Reshaping a minibinder against the homoprotocatechuate degradative operon repressor

The target was the homoprotocatechuate degradative operon repressor from Comamonadaceae, or possibly one domain of it. The site was mostly helical, drew on both ends of the chain, and mixed hydrophobic side chains with polar and charged ones.

Target sequence: MSTAFAHRNLPRLLLQAREAVMAHNRPWLREHGLSDQQWRVLRVLGEHGTVETGRVAREAYILGPSLTGVLARMERDGLVHRTVHPVIPPKVEYRLTELGHSLGESFCGVWRWAERNLDAVATARTAFDARTASSRV

Starting binder, 69 residues: SNREIMKEDVKEMKDTLRELRPSIILNTALSDMSNGKKRKKLKKYIKKLKRFYKEIDEMKEEYIKILNQ

The predicted pose of the binder on its target:
Amino acid sequence: MSTAFAHRNLPRLLLQAREAVMAHNRPWLREHGLSDQQWRVLRVLGEHGTVETGRVAREAYILGPSLTGVLARMERDGLVHRTVHPVIPPKVEYRLTELGHSLGESFCGVWRWAERNLDAVATARTAFDARTASSRV
Amino acid sequence: SNREIMKEDVKEMKDTLRELRPSIILNTALSDMSNGKKRKKLKKYIKKLKRFYKEIDEMKEEYIKILNQ
Repeated sequence: MSTAFAHRNLPRLLLQAREAVMAHNRPWLREHGLSDQQWRVLRVLGEHGTVETGRVAREAYILGPSLTGVLARMERDGLVHRTVHPVIPPKVEYRLTELGHSLGESFCGVWRWAERNLDAVATARTAFDARTASSRV
Repeated sequence: SNREIMKEDVKEMKDTLRELRPSIILNTALSDMSNGKKRKKLKKYIKKLKRFYKEIDEMKEEYIKILNQ
């Protein structure tokens, strides 16, 4: 099987993996009033700051027509700020507002903790496993 | 070129792995603190995420190997 044929399966594999993460989070997000797509946008903007619309679509895996509605709703709710730069062609960028950042912190605290502490958790688990294996001797 | 496409694909695989890894670690910790039905559901989910991680990581390593020829 050539690498060229691997390309035809890769986008599907990546989408399925990202959907697996999102599907698990969906009930928790709905309890707190967020859609899957809004959460993905919050994460992209939180990680990268000010982001052009096209990049938001790519990074959040949202089709352009759908993203327009998502961003419009988030702007209406005060979660994102839209900037239109007067260049040719026009450049549209988005960033989280203070409220958008606050919402992200409130609803993804455990997730943020995990991201900030990935190495510490892995180190602690490795140390525990080594002590446990050693104590069995 | 095919090389440029492969480089972009490696970046996307890396981005996906970066998203999967925190979820695997977090849910493993939650599973360890859970019991009964909740723990069983978390273990099934973790297994699914680990399968995705392994498959994507292996494909990424194959692409990197080809790019380093």

The structures and binding effects described here came from computation, not measurement. The starting binder had no dependable pose on the target. A script chose the replacements, and each candidate was built from and compared with the best design so far, called the reference.

With D15G, in the binder's first helix, predicted binding stayed about where it was. Gly15 only grazed the target's Arg18, and there was no reliable earlier pose for comparison. Glycine has no side chain to offer, and the starting design remained the reference.

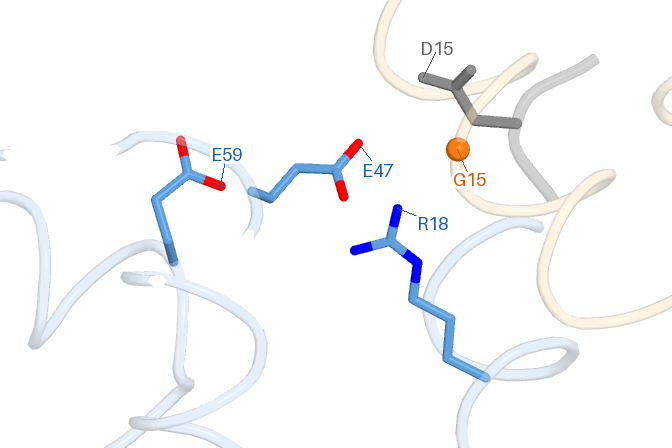
D15G near target Arg18, Glu47 and Glu59, with the old side chain gray, the new one orange and the target's residues blue. Each close-up shows one of several predicted models, with close polar atoms joined by dashes; some don't hold up in repeat predictions, and the text doesn't count them.

The M59Y candidate, altered in the second helix, was predicted to perform better than the reference. Where the methionine version had no settled pose, Tyr59 lay against the target's His7 and Leu13 and hydrogen-bonded to His7. Its broad ring probably helped anchor the helix on this partly hydrophobic patch. This candidate became the reference.

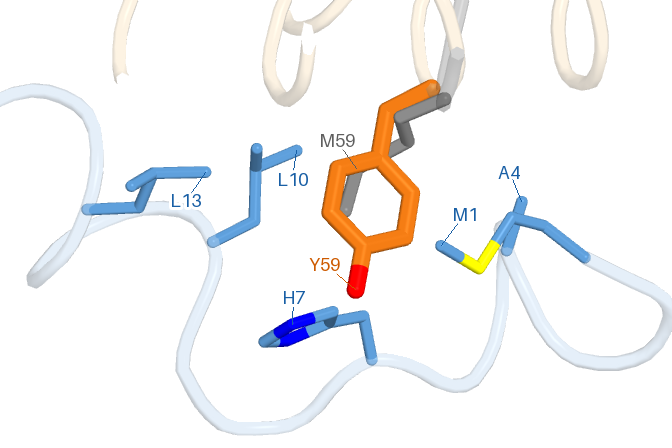
M59Y with target His7, Leu10 and Leu13.

M13S was classed as strongly reducing predicted affinity. In the first helix, Met13 had rested on the target's Leu10 and Leu14, whereas the serine version could not be placed reliably. A small polar side chain likely left those leucines without a hydrophobic partner, and methionine stayed.

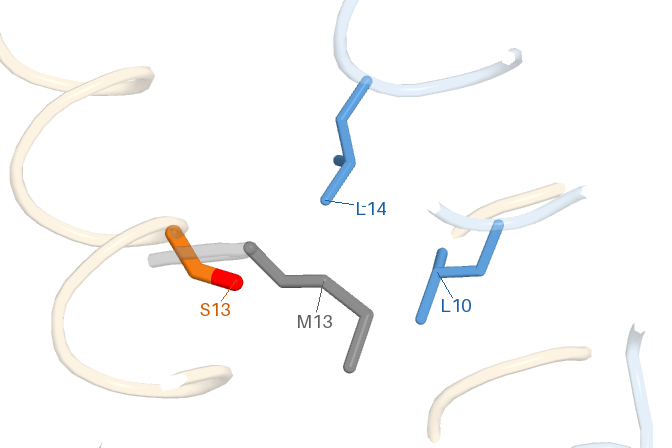
M13S laid onto the earlier design's pose, beside target Leu10 and Leu14.

S23D, further along that helix, was a large predicted regression. Ser23 had sat against the target's Val21, and with aspartate the pose became uncertain. In this arrangement of the binder, a charge may have been hard to accommodate beside a hydrophobic surface. The replacement was dropped.

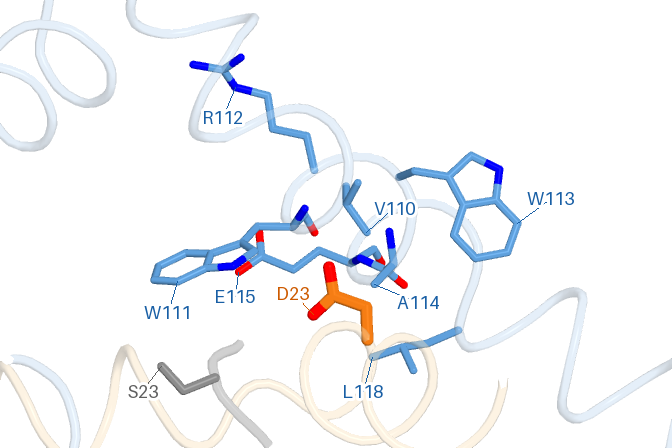
S23D laid onto the earlier design's pose, near target Val110, Trp111 and Ala114.

The E58Q candidate behaved in the model much like the reference. Neither Glu58 nor Gln58, in the second helix, kept a steady contact with the target, which would explain why removing the charge mattered little. It was not carried forward.

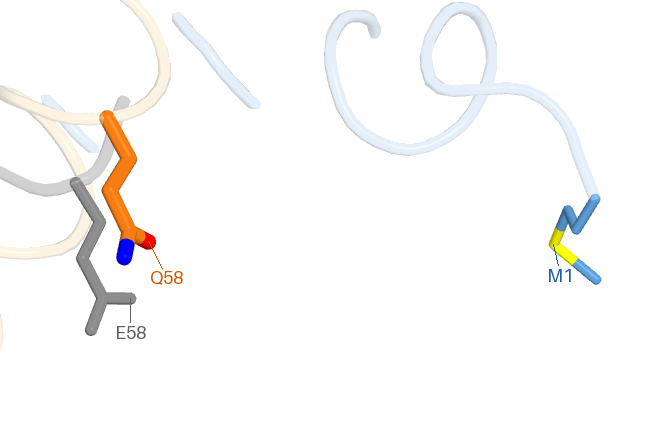
E58Q with target Met1.

With D15E, predicted binding went down. The binder's Asp15 had hydrogen-bonded to the target's Tyr61, despite lying near the like-charged Glu59, while Glu15 merely brushed target Arg18. The binder's Glu19 gained packing on Arg18, but its Glu12 came off target Leu14. The longer side chain may have disturbed a fit that the earlier glycine candidate, made on an unsettled design, could not test. Aspartate stayed.

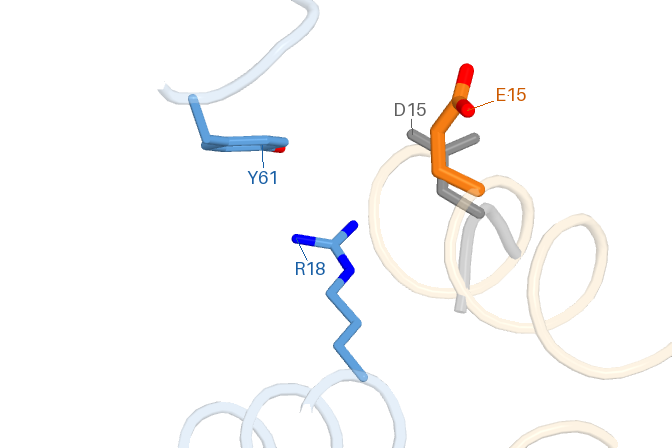
D15E with target Arg18 and Tyr61.

The candidate combining D9V, M13E and F52G was predicted to perform far worse than the reference. In the first helix, Asp9 had touched the target's Leu10, and Met13 both Leu10 and Leu14. From the second, Phe52 had covered target Leu13, Gln16, Ala17 and Ala20. No trustworthy pose remained. Putting a charge against leucines and deleting an aromatic ring were both plausible causes, but could not be separated, and the set was discarded.

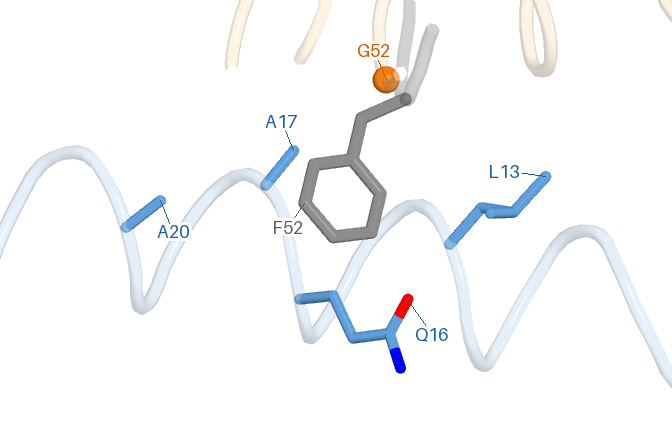
F52G with target Leu13, Gln16, Ala17 and Ala20.

Y59I was classed as neutral for predicted affinity. Ile59 gave up tyrosine's hydrogen bond to the target's His7 and packed on His7 and Leu10 instead of His7 and Leu13. Elsewhere, the binder's Arg18 gained a salt bridge to target Glu47. Hydrophobic packing may therefore have mattered more here than the hydroxyl, although the new bridge could have compensated. Tyrosine was retained.

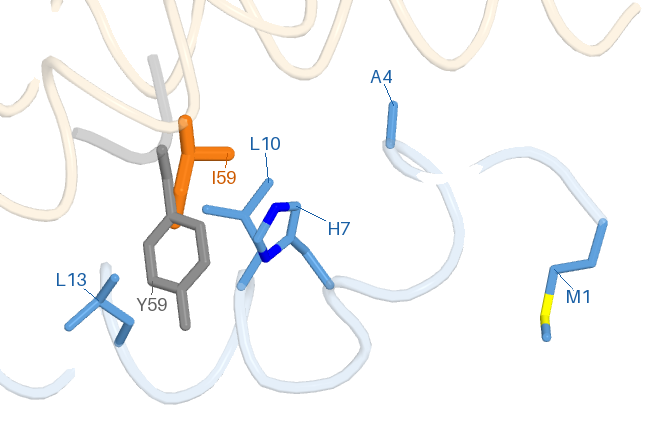
Y59I with target His7, Leu10 and Leu13.

Together, P22Q, L49I and E58K marked a steep predicted regression. Pro22 in the first helix had leaned on the target's Trp111. In the second, Leu49 had lightly touched target Ala20 and Val21, and Glu58 had no regular partner. The new candidate lacked a convincing pose, so the contacts could not identify a culprit, and none of these replacements was kept.

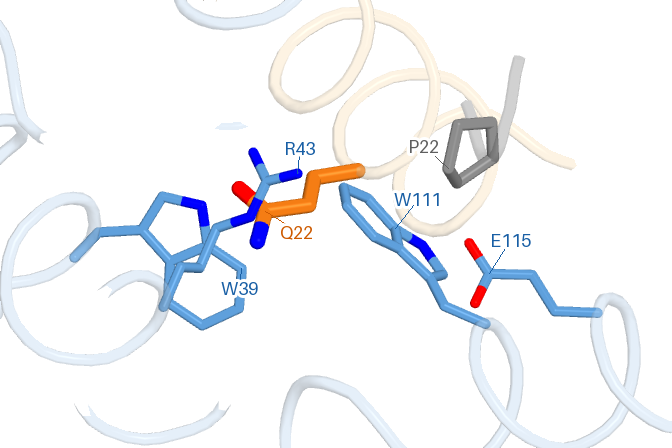
P22Q laid onto the earlier design's pose, near target Arg43, Trp111 and Glu115.

The candidate with M13F, D15Q and K48V behaved as a badly compromised binder in the prediction. Its pose was uncertain, leaving no clear substitute for Met13's packing on target Leu10 and Leu14, Asp15's hydrogen bond to target Tyr61, or Lys48's slight touch on target Ala20. A rigid ring may have fitted the leucines less well than flexible methionine, though the other replacements could have contributed. The reference stood.

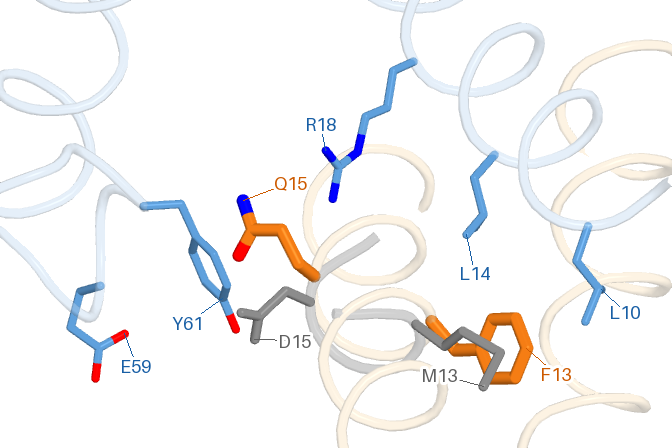
M13F and D15Q with target Leu10, Leu14, Arg18, Glu59 and Tyr61.

With R21Y, predicted binding fell sharply. Arg21, in the first helix, had only skimmed the target's Leu118, yet the tyrosine version had no reliable pose. So faint a contact did not explain the size of the loss. Arginine stayed.

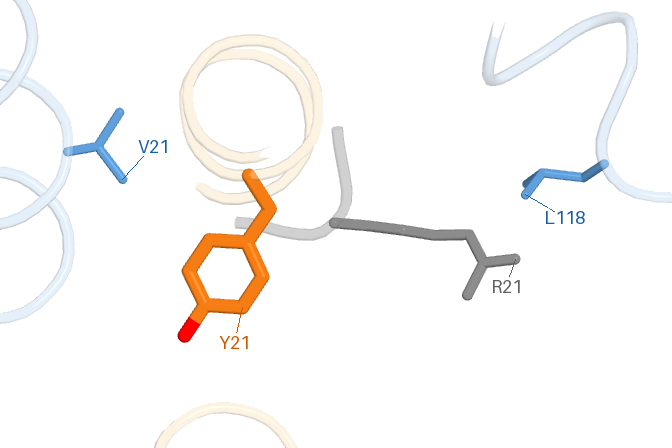
R21Y laid onto the earlier design's pose, with target Val21 and Leu118.

The candidate carrying M6F, L26I and Y45N was predicted to perform worse than the reference. In the first helix, Met6 had no steady contact and Leu26 had packed on the target's Val110. Tyr45, in the second, had lain against target Ala20 and His24 and hydrogen-bonded to the Ala20 backbone. The pose became doubtful, perhaps through losing that ring or altering the shape at position 26, and all were set aside.

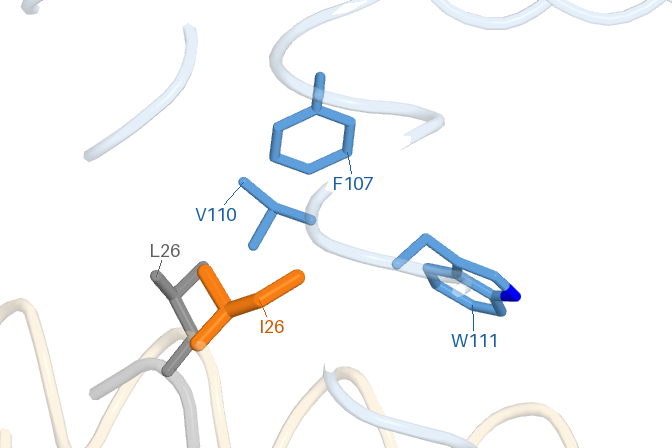
L26I with target Phe107, Val110 and Trp111.

The combination of P22Q, A29V and D32Y, all in the first helix, was classed as greatly enhancing predicted affinity. Gln22 kept proline's contact with the target's Trp111 and added a hydrogen bond to target Arg43. Ala29 and Asp32 had made no lasting contacts, but Val29 now nestled against target Ala114, Leu118 and Val121. Tyr32 covered target Leu118, Ala122 and Arg125, with a backbone hydrogen bond to Arg125.

Elsewhere, the binder's Arg18 and Arg21 formed salt bridges to target Glu47 and Glu115, respectively. Its Thr28 gained packing on target Leu118 as Ile25 lost it, and its Tyr45 stopped packing on target Ala20. Covering a hydrophobic stretch of helix probably contributed, but no single replacement could be credited, and P22Q had also appeared in a losing set. This candidate became the reference.

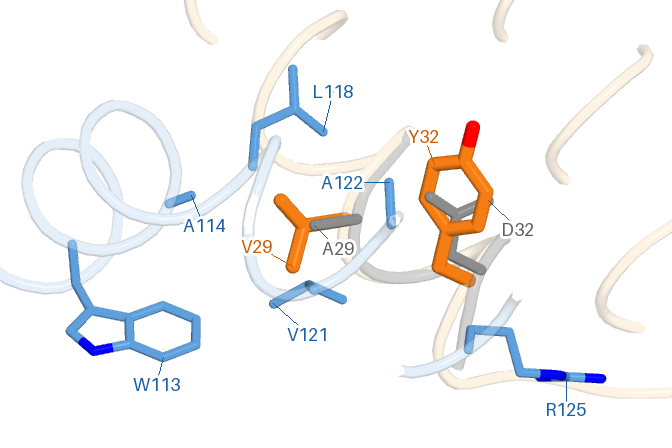
D32Y and A29V, with the old binder laid onto the new pose, beside target Ala114, Leu118, Val121, Ala122 and Arg125.

I25R, Y32L and Y45K together amounted to a predicted regression. Ile25 had packed on the target's Ala114 and Glu115, while Arg25 lay on Leu118. Leu32 preserved the backbone bond to target Arg125 but traded Leu118 for Val121. Lys45 barely reached the surface around target Ala20 and His24 that tyrosine had held. The binder's Leu20, Ser23 and Leu49 gained packing, but its Val29 left target Val121 and its Arg39 lost a salt bridge to target Asp129. Swapping hydrophobic side chains for charged ones may have loosened the fit, and the set was rejected.

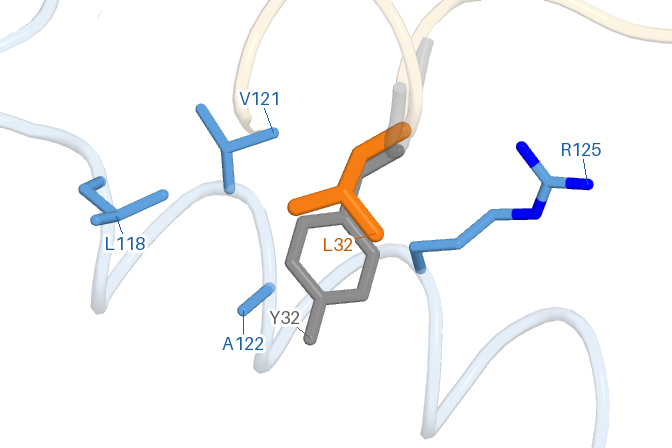
Y32L with target Leu118, Val121, Ala122 and Arg125.

The N35D candidate, changed in the loop between the binder's helices, behaved in the model as an equivalent of the reference. Asn35's hydrogen bond to the target's Arg125 became a salt bridge from Asp35. The charge pair may have offered little more once the cost of shedding water was paid. Asparagine was kept.

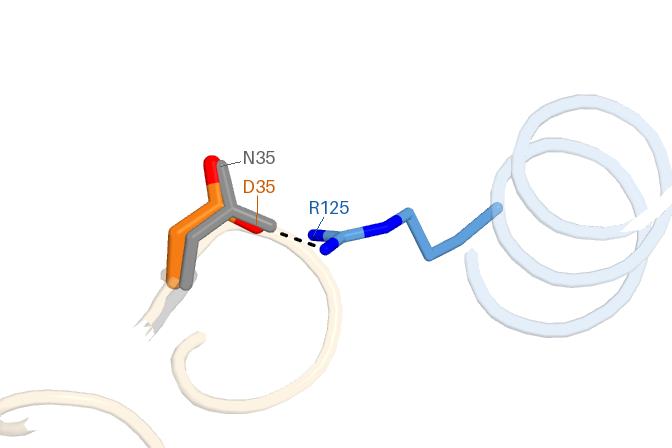
N35D with target Arg125.

With S23D, tried again on the current reference, predicted binding went up. Ser23 had packed on the target's Val21, whereas Asp23 hydrogen-bonded to target Asn25 and Trp111. The binder's Leu49 picked up Val21, while its Tyr45 and Phe52 lost their respective hydrogen bond and packing with target Ala20. The same replacement had been very costly before, so the intervening changes at positions 22, 29 and 32 presumably let the carboxylate reach hydrogen-bond donors. This candidate became the reference.

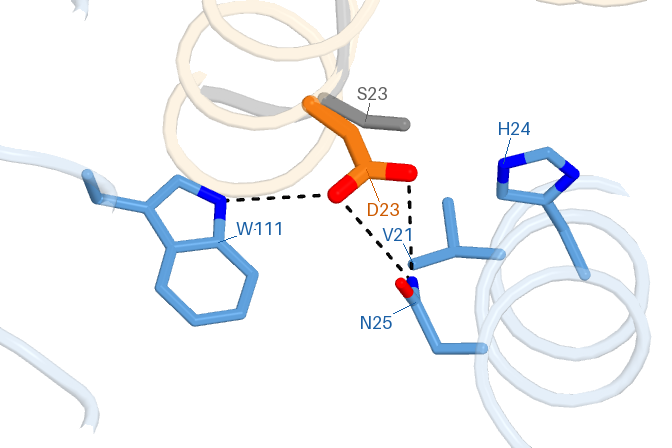
S23D with target Val21, His24, Asn25 and Trp111.

The Y45N candidate was predicted to perform far worse than the reference. Asn45 still packed on the target's His24, as tyrosine had, and even added a hydrogen bond to it. However, the binder's Asp23 lost its bond to target Trp111 and its Leu26 left target Ala114, while new packing appeared on target Ala20 and Val21. The ring may have braced the wider interface, which would fit the earlier losses in sets containing Asn45 or Lys45. Tyrosine stayed.

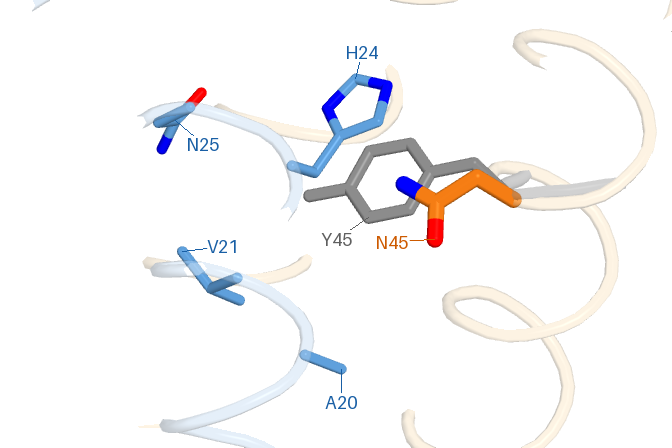
Y45N with target Ala20, Val21, His24 and Asn25.

K48F, in the second helix, was classed as leaving predicted affinity about unchanged. Phe48 packed on the target's Ala20, which lysine had scarcely reached, but the binder's Asp23 exchanged its bond to target Trp111 for contact with target Val21. The gains and losses may have cancelled, and lysine was retained.

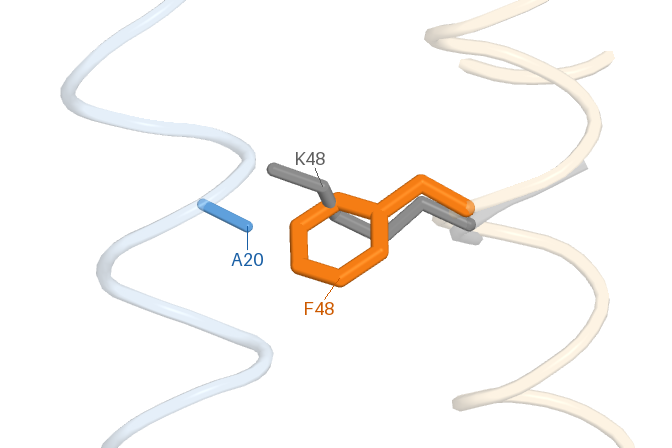
K48F with target Ala20.

E55S was a predicted regression from the reference. Both Glu55 and Ser55, in the second helix, packed on the target's Leu13, so the contacts did not account for the difference. Serine's smaller surface or weaker preference for helices might have been responsible. Glutamate stayed.

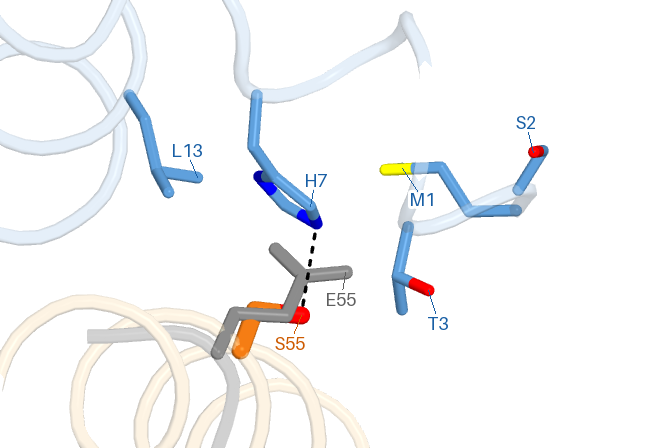
E55S with target Thr3, His7 and Leu13.

The best design overall carried P22Q, S23D, A29V, D32Y and M59Y. It was predicted to bind far better than the start, and its interface was modelled with confidence.

Final sequence: SNREIMKEDVKEMKDTLRELRQDIILNTVLSYMSNGKKRKKLKKYIKKLKRFYKEIDEYKEEYIKILNQ

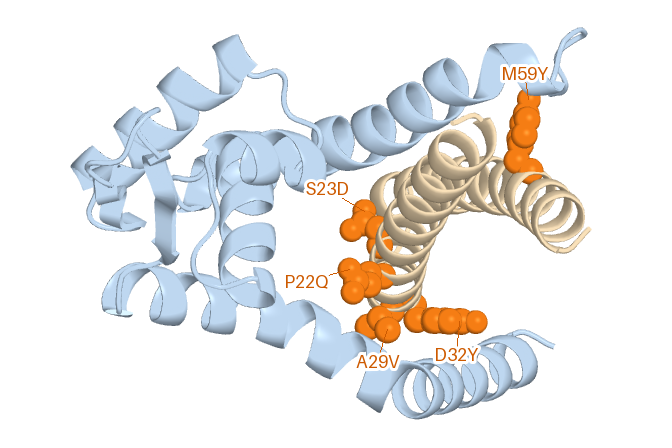
The final complex, with the target pale blue, the binder pale orange and side chains that differ from the start as orange spheres.

The predictions favored hydrophobic cover on two parts of this target. Around its Leu10, Leu13, Leu14 and Ala17, they favored flexible methionine at binder position 13 and tyrosine or isoleucine at 59, with Phe52 and Ile56 completing the packing. Along the target's helix from Val110 to Arg125, they favored the arrangement of binder Ile25, Leu26, Val29 and Tyr32, though these were never tested singly. Tyrosine was also preferred at position 45, against target His24.

The favored polar contacts joined binder Asp15 to target Tyr61, Arg21 to Glu115, Gln22 to Arg43, and Asp23 to Asn25 and Trp111. Aspartate at 23 helped only once Gln22, Val29 and Tyr32 were present. Positions 35, 48 and 58 tolerated the single replacements tried there. The predictions argued against shrinking Met13, Tyr45 or Glu55, lengthening Asp15, or putting tyrosine at 21, and an added hydrogen bond or salt bridge did not by itself guarantee better predicted binding.